# Antibody Fv variants against a glutaredoxin domain-containing protein from Negativicutes

Target sequence: MKKITVLYMDGCPYCRNAARAMDELEKAYSAYEAVPVEWIEETREGEKAQAFAKEYYYVPSMFVDGAKLYEAKPGESYEECKRCVEAVFQAAVD

Starting Fv, numbered sequentially along each chain: VH: QVQLQESGPGLVKPSETLSLTCTVSGFPVSKYVLHWVRQAPGKGLEWLGVILSNGNTYYNTPFTSRLTISVDTSKNQFSLKLSSVTAADTAVYYCARIDFFTLAHWGQGTLVTVSS VL: EIVLTQSPDFQSVTPKEKVTITCRASQSVGFFLHWYQQKPDQSPKLLIKHATKLESGIPSRFSGSGSGTDFTLTINSLEAEDAATYYCQQDETYISTFGQGTKLEIK

Backbone model:
């Protein structure tokens, strides 16, 4: 099982959606609850975020083994977010 | 550790403007989401509003005509201004910042009394 | 506006008892419900975040449960220092609200 790294900002509504989606998925599936997740707040944790800085534009962005598997886009719904987050969990447990 | 400290006058006259600052030590204010919350003596917590890291503000509905929350990056301070105050605005005022979507860090609060 | 209603408003309890405080939201807030403890003349202190997650440094006798509209804070085996007022808070959007508070007194 692989670690999920999430680049986020506390002021971002899409980031709040992703956090909610992760919580719902972790509660529904014990395999997802076991996945280690690191949240990097890009404005406060700039040094950690620097390693990813060329790989994403919008937050949240989710990485597994250095590959970006999800990046939010303007106008996405919660349902779109949750589908994408589940795909990230599926990649992490594989 | 980031520290928050509210400051302002202890006494404000009715109809005047209440002005407070929240000083942040350790990091630039432009990197934080900050909320203002107040508590009248013997009463519960009342949310006033928020300023986001991009400068956008959202206010509790009763305060939208009287409340201004702002940031001054040169002084590394957040500010609250509440106009046309009455005795009902007497309260302890807190600034609090978000960490992982929650109000994890609060200032000590400052009492403002509105009295003639 | 999302209204949070806590129950009870006040409770007088004996040390070592289990205490349950409820918070009901007027509409769903998902997991964006947080619990705070406030002692006299002190700032609120975050206890439970996102309905169920214990904040670092908070004793394990505190726990939270619920989602959506119905939430519970539980204090197992109450200690004398737990005498305080407890608030729930939602921030499902950037517009936040607090419950009216629950005051616990120790007999």
């Amino acid at each position: 099982m692989k670690k999920i790294t999430v680049l986020y900002m506390d002021g971002c509504p899409y980031c709040r959606n992703a956090a909610r989606a992760m919580d719902e998925l972790e509660k529904a599936y014990s395999a997802y609850e076991a996945v280690p997740v690191e949240w990097i707040e890009e404005t406060r944790e700039g040094e950690k975020a620097q390693a990813f800085a060329k790989e994403y534009y919008y937050v949240p962005s989710m990485f597994v083994d250095g590959a970006k598997l999800y990046e939010a886009k303007p106008g996405e719904s919660y349902e779109e977010c949750k589908r994408c987050v589940e795909a990230v969990f599926q990649a992490a447990v594989d | 550790q980031v520290q928050l400290q509210e400051s302002g006058p202890g006494l404000v006259k009715p109809s005047e403007t209440l002005s407070l600052t929240c000083t942040v030590s350790g990091f630039p204010v432009s990197k934080y989401v900050l909320h203002w919350v107040r508590q009248a003596p013997g009463k519960g917590l009342e949310w006033l509003g928020v300023i986001l890291s991009n400068g956008n503000t959202y206010y509790n509905t009763p305060f939208t005509s009287r409340l201004t929350i702002s940031v001054d990056t040169s002084k590394n301070q957040f500010s609250l201004k509440l106009s046309s105050v009455t005795a009902a605005d007497t309260a302890v005022y807190y600034c609090a910042r978000i960490d992982f979507f929650t109000l994890a860090h609060w200032g000590q609060g400052t009492l403002v009394t509105v009295s003639s | 506006e999302i209204v949070l209603t806590q129950s009870p408003d006040f409770q007088s309890v004996t040390p070592k008892e289990k205490v349950t405080i409820t918070c009901r939201a007027s509409q769903s807030v998902g997991f964006f419900l947080h619990w705070y403890q406030q002692k006299p003349d002190q700032s609120p202190k975050l206890l439970i975040k996102h309905a169920t997650k214990l904040e670092s440094g908070i004793p394990s006798r505190f726990s939270g449960s619920g989602s959506g509209t119905d939430f519970t804070l539980t204090i197992n085996s109450l200690e004398a220092e737990d005498a305080a007022t407890y608030y729930c808070q939602q921030d499902e959007t950037y517009i936040s609200t607090f419950g009216q508070g629950t005051k616990l007194e120790i007999k």

Nothing here rests on measurement; every structure and outcome is a prediction.

## Heavy Ile98→Val, light Gly30→Ser and light Tyr94→Asn

With these three mutations, the design scores above the start. Light Asn94 keeps the tyrosine's packing and hydrogen bond at target Gly11, and its amide adds a hydrogen bond to target Arg16, as does the backbone of light Thr93. Light Ser30 rests against target Arg20, which glycine only grazed, while heavy Val98 still meets target Asp10. The individual effects cannot be separated, and all three are carried forward.

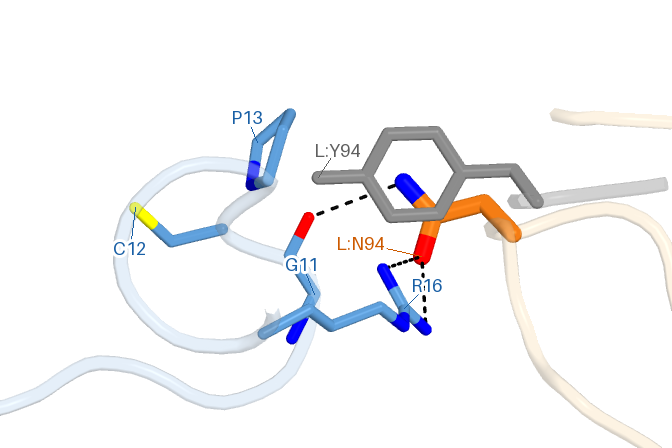
Light Tyr94→Asn near target Gly11 and Arg16, with the old side chain gray, the new one orange and target residues blue. These views use one predicted model apiece and draw its polar contacts as dashes; the text counts only contacts that most of the models share.

## Heavy Ser53→Gln and light Thr93→Tyr

Glutamine and tyrosine here leave predicted affinity about level and are not kept. Heavy Gln53 packs against target Met9 and Thr43, which serine scarcely reached, and hydrogen-bonds to target Glu41. Light residues 93 and 94, however, lose their hold on the target, so gains and losses may cancel.

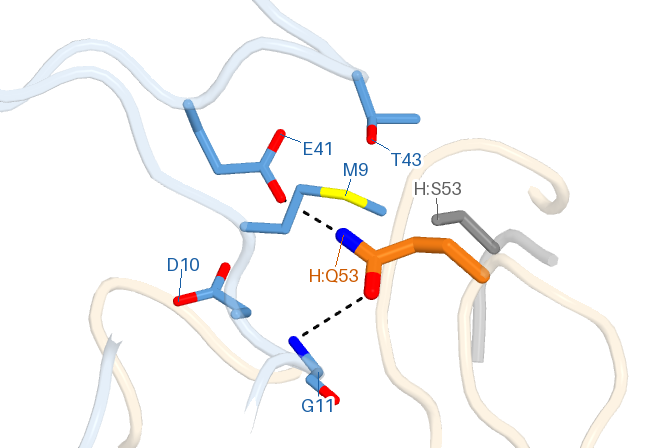
Heavy Ser53→Gln beside target Met9, Glu41 and Thr43.

## Heavy Tyr32→Met, heavy Phe101→Trp and light Ser30→Lys

This combination scores far below the best design so far and is dropped. The original residues touch target Arg44 (heavy Tyr32), Tyr8, Cys15 and Trp39 (heavy Phe101), and Arg20 (light Ser30). The mutant cannot be placed reliably on the target, so crowding by tryptophan or repulsion of lysine remains conjecture.

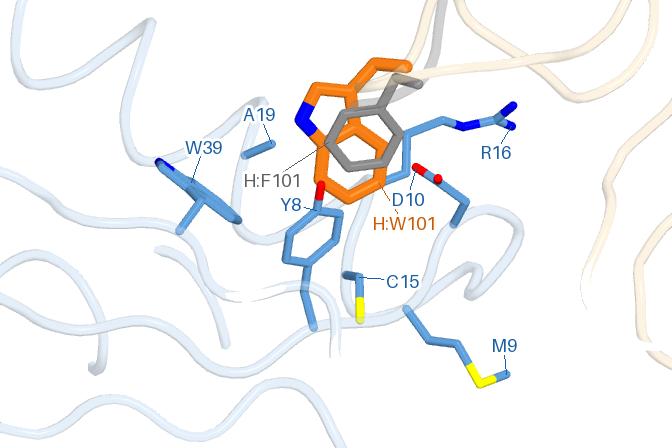
Heavy Phe101→Trp with target Tyr8, Cys15 and Trp39.

## Heavy Ser53→Asp and light Asn94→Ser

Predicted affinity falls with this aspartate and serine, and neither is retained. Heavy Asp53 replaces a marginal, neutral contact with a negative charge near target Glu41. The shorter light Ser94 gives up the hydrogen bonds to target Gly11 and Arg16. Either repulsion or lost bonding could be responsible.

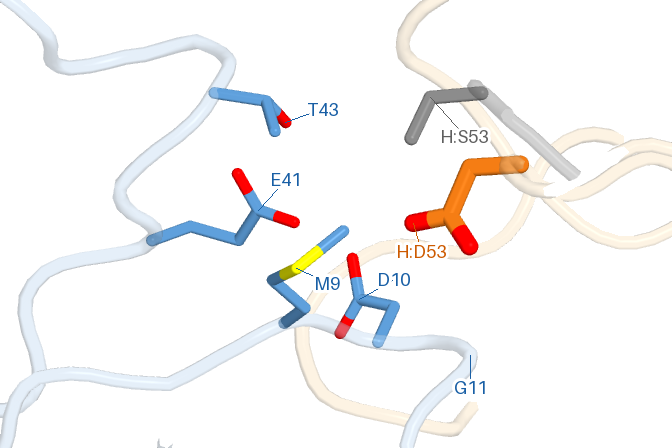
Heavy Ser53→Asp near target Glu41 and Thr43.

## Light Ser30→Trp

Tryptophan at light position 30 is far inferior by the score, so serine stays. The indole still lies against target Arg20 and also reaches target Tyr78. These contacts do not explain the loss, but they show that touching more of the target need not help.

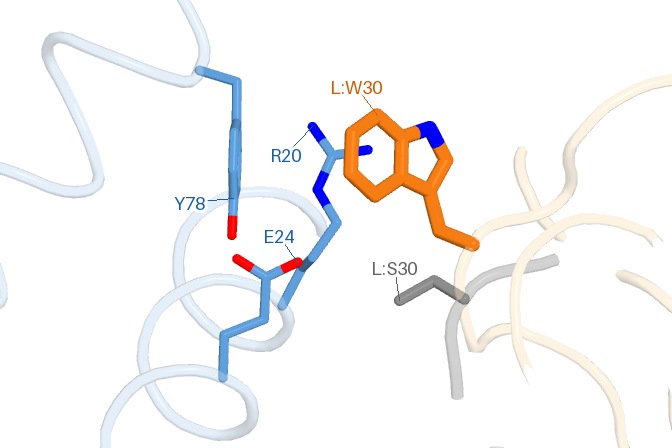
Light Ser30→Trp with target Arg20, Glu24 and Tyr78.

## Heavy Asp99→Glu and heavy Phe100→Leu

These neighbouring CDR-H3 mutations score below the best design so far and are discarded. Heavy Glu99 keeps the negative charge but loses the salt bridge to target Arg44, suggesting that side-chain length matters. Heavy Leu100 still meets target Tyr8 and Trp39 and adds a backbone hydrogen bond to the former, though it may suit these aromatic neighbours less well than phenylalanine.

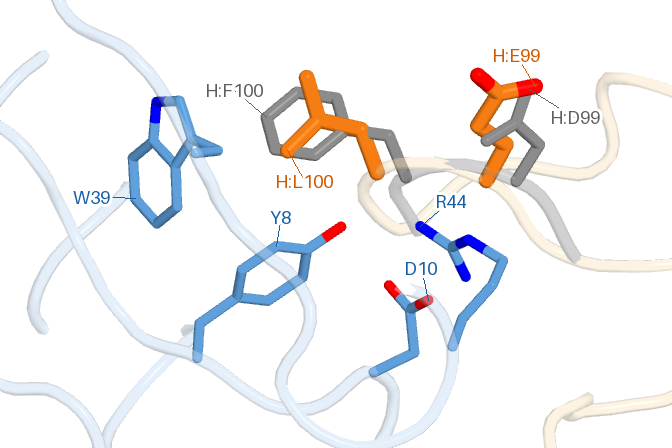
Heavy Asp99→Glu and Phe100→Leu with target Tyr8, Trp39 and Arg44.

## Heavy Lys31→Trp, heavy Tyr32→Asp and light Thr93→Trp

Introducing both tryptophans and the aspartate lowers predicted affinity, and the design is set aside. Heavy Trp31 loses the lysine's packing on target Thr43 and Arg44, and heavy Asp32, despite its complementary charge, only brushes the arginine that tyrosine lay against. Light Trp93 trades a backbone bond to target Arg16 for contact with target Arg20, while light Asn94 disengages.

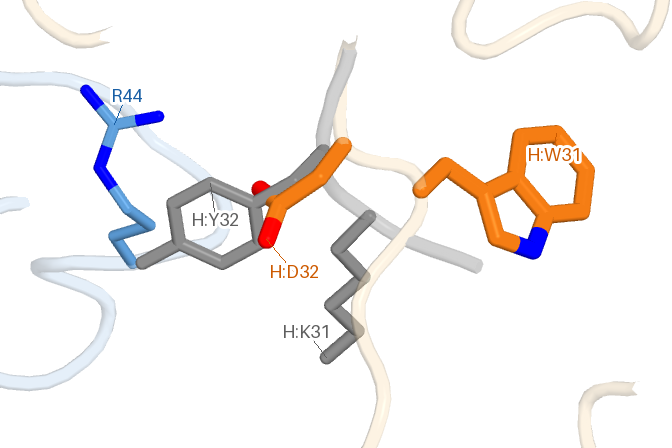
Heavy Lys31→Trp and Tyr32→Asp near target Arg44, with the old binder laid onto the new pose.

## Light Asp91→Ser

Serine at light position 91 raises predicted affinity and is carried forward. Both residues hydrogen-bond to target Arg16 through the backbone; the aspartate's salt bridge from the starting design is already absent. Elsewhere, heavy Phe100 gains backbone hydrogen bonds to target Tyr8 and Asp10. Removing a charge that no longer pairs with the target may let the loops settle more favorably.

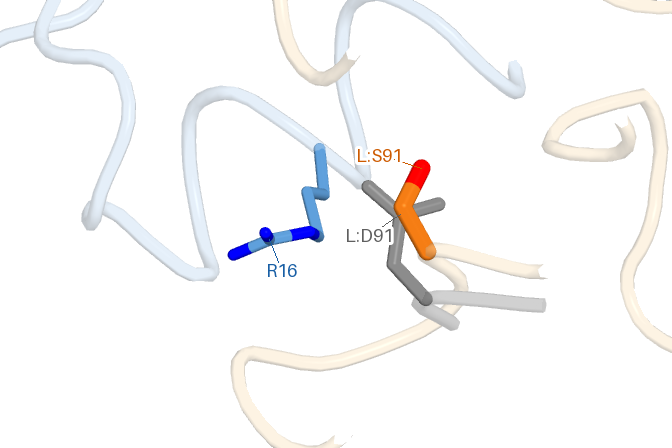
Light Asp91→Ser beside target Arg16.

## Heavy Leu52→Arg

Arginine at heavy position 52 is inferior by the score, so leucine remains. Both lie against target Gly11, and arginine adds a hydrogen bond to its backbone. Heavy Phe100, however, loses its bond to target Tyr8, and partly burying a charge may cost more than the new bond returns.

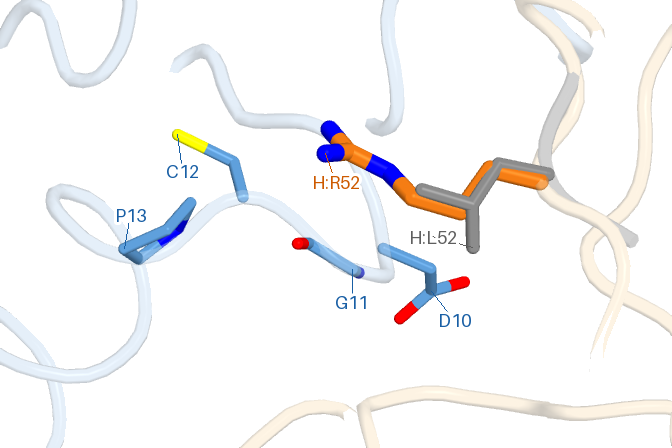
Heavy Leu52→Arg by the target loop from Asp10 to Pro13.

## Light Ser30→Asn and light Phe31→Tyr

This CDR-L1 pair scores below the best design so far and is not adopted. Light Asn30 adds a hydrogen bond to the existing contact with target Arg20, and light Tyr31 meets target Ala19 and Asp23 as phenylalanine did. The cost may lie elsewhere: light Phe32 leaves target Arg20, and heavy Phe100 loses its bond to target Tyr8.

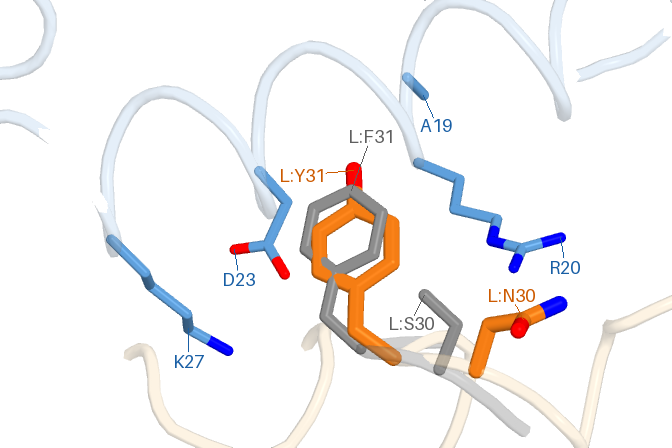
Light Ser30→Asn and Phe31→Tyr with target Ala19, Arg20 and Asp23.

## Light Phe31→Tyr and light Ser91→Ile

Predicted affinity falls sharply when the same tyrosine is paired with isoleucine, and both are dropped. Light Tyr31 again preserves contact with target Ala19 and Asp23, but light Ile91 loses the backbone bond to target Arg16, and light Glu92 its salt bridge to target Arg20. A branched, nonpolar side chain may fit poorly near an arginine, although neither mutation is tested alone.

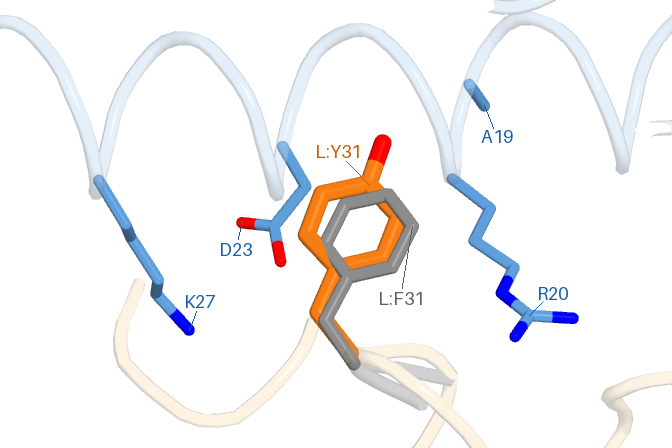
Light Phe31→Tyr alongside target Ala19, Arg20 and Asp23.

## Heavy Lys31→Ala and light Ser30→Tyr

This alanine and tyrosine make the design superior by the score, and both are carried forward. Where lysine rested on target Thr43, heavy Ala31 forms a backbone hydrogen bond to it and packs against target Arg44, to which the heavy Val98 backbone now bonds. Light Tyr30 adds a hydrogen bond to its packing on target Arg20, although light Glu92 loses its salt bridge there. A closer fit at either arginine could explain the gain.

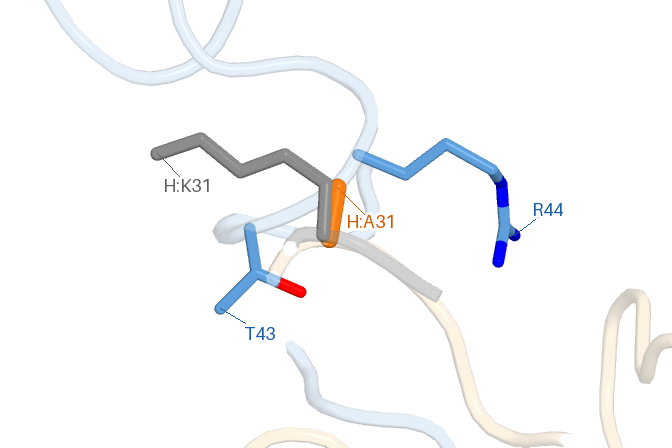
Heavy Lys31→Ala beside target Thr43 and Arg44.

## Heavy Leu52→Asn and light Tyr30→Gly

With asparagine and glycine at these sites, predicted affinity falls, and neither is kept. Heavy Asn52 and light Gly30 barely reach target Gly11 and Arg20, respectively, where their predecessors packed. Light Ser28 and Glu92 pick up polar contacts with that arginine, apparently without making up the loss.

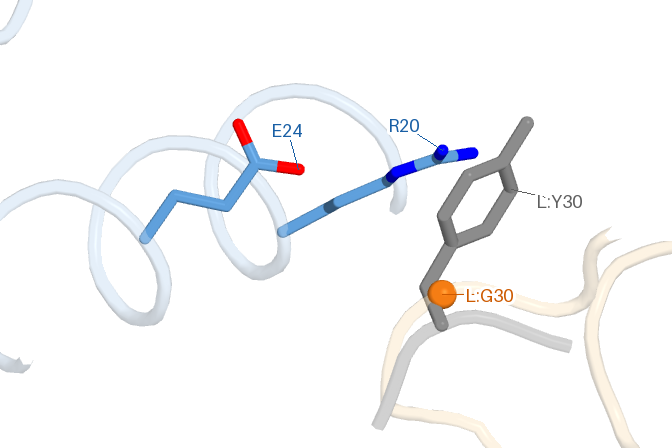
Light Tyr30→Gly near target Arg20 and Glu24.

## Light Glu92→Gln

Glutamine at light position 92 scores about level with the best design so far, which keeps its glutamate. Either residue only grazes target Arg16. With the salt bridge to target Arg20 already gone, the charge appears dispensable.

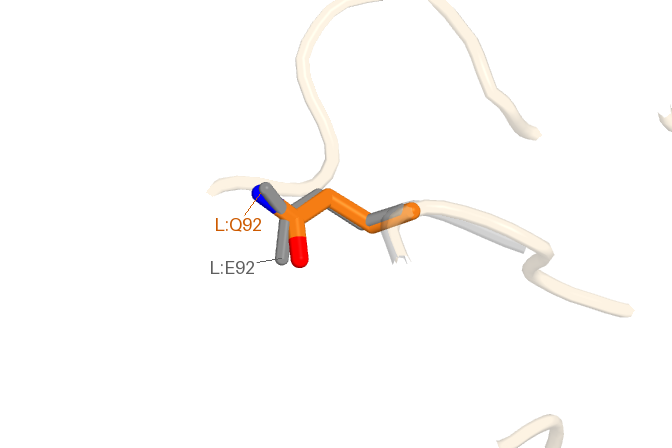
Light Glu92→Gln, with no target residue close enough to draw.

## Heavy Ser53→Thr and heavy Phe101→Met

The threonine and methionine design is inferior by the score and goes no further. Heavy Thr53 firms up a faint contact with target Thr43. Heavy Met101 keeps the backbone bond to target Asp10 and touches target Cys15 and Ala19, but loses the ring's packing against target Tyr8, Asp10 and Arg16. A flexible chain probably fills this site less well than a phenyl ring.

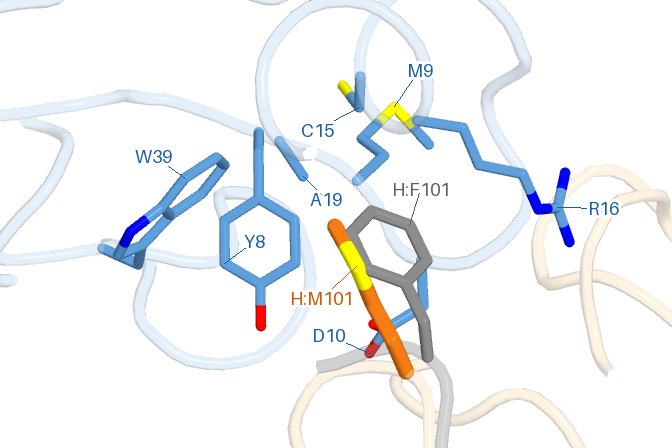
Heavy Phe101→Met among target Tyr8, Asp10, Cys15, Arg16 and Ala19.

## Heavy Tyr32→Val

Valine at heavy position 32 leaves predicted affinity essentially unchanged, and tyrosine is retained. The smaller residue loses contact with target Arg44, but heavy Phe27 now lies against that arginine and may compensate.

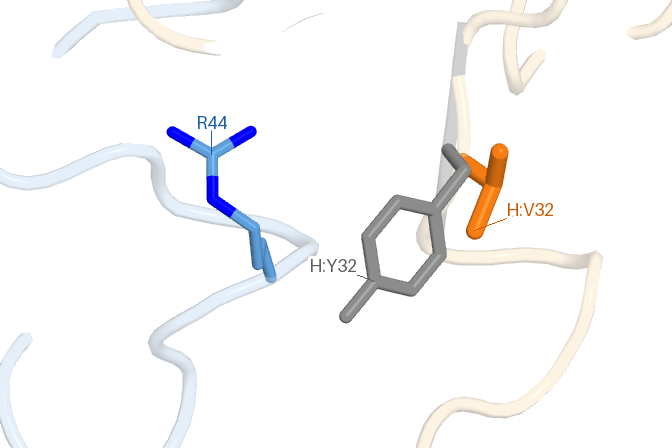
Heavy Tyr32→Val near target Arg44.

## What the predictions favor against this target

The best design overall carries heavy Lys31→Ala and Ile98→Val with light Gly30→Tyr, Asp91→Ser and Tyr94→Asn. It scores far above the start, and its interface is modelled with confidence.

Final sequence: VH: QVQLQESGPGLVKPSETLSLTCTVSGFPVSAYVLHWVRQAPGKGLEWLGVILSNGNTYYNTPFTSRLTISVDTSKNQFSLKLSSVTAADTAVYYCARVDFFTLAHWGQGTLVTVSS VL: EIVLTQSPDFQSVTPKEKVTITCRASQSVYFFLHWYQQKPDQSPKLLIKHATKLESGIPSRFSGSGSGTDFTLTINSLEAEDAATYYCQQSETNISTFGQGTKLEIK

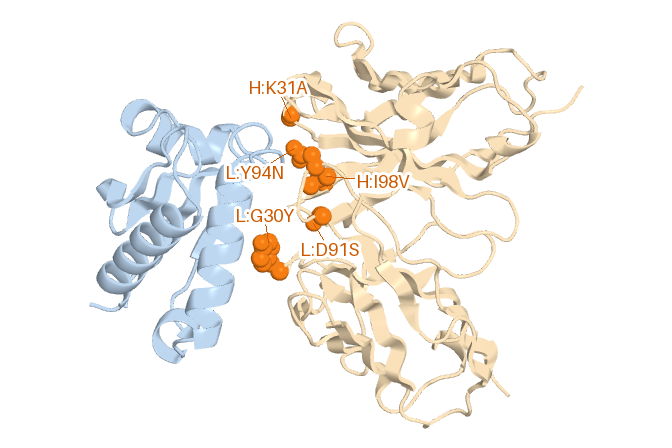
The final complex, with the target pale blue, the binder pale orange and side chains that differ from the start as orange spheres.

In CDR-H3, the predictions favor phenyl rings at heavy 100 and 101 against the target surface formed by Tyr8, Cys15 and Trp39, with backbone bonds to target Asp10. Target Arg44 is best served by a short acid at heavy 99, accompanied by the compact heavy Ala31 and Val98, while target Gly11 suits a nonpolar leucine at heavy 52.

Along the target helix, they favor aromatic light Tyr30, Phe31 and Phe32 around target Arg20, and small, neutral, polar light Ser91, Thr93 and Asn94 around target Arg16. Many of these preferences rest on combined mutations; only light Asp91→Ser is isolated as a gain. Heavy 32 tolerates valine, and light 92 glutamine.

The clearest residues to avoid are tryptophan at light 30 and arginine at heavy 52, each of which adds a contact yet lowers predicted affinity. Less directly, the predictions also disfavor isoleucine at light 91, tyrosine at light 31, an acid at heavy 53 beside target Glu41, and replacement of either CDR-H3 phenylalanine.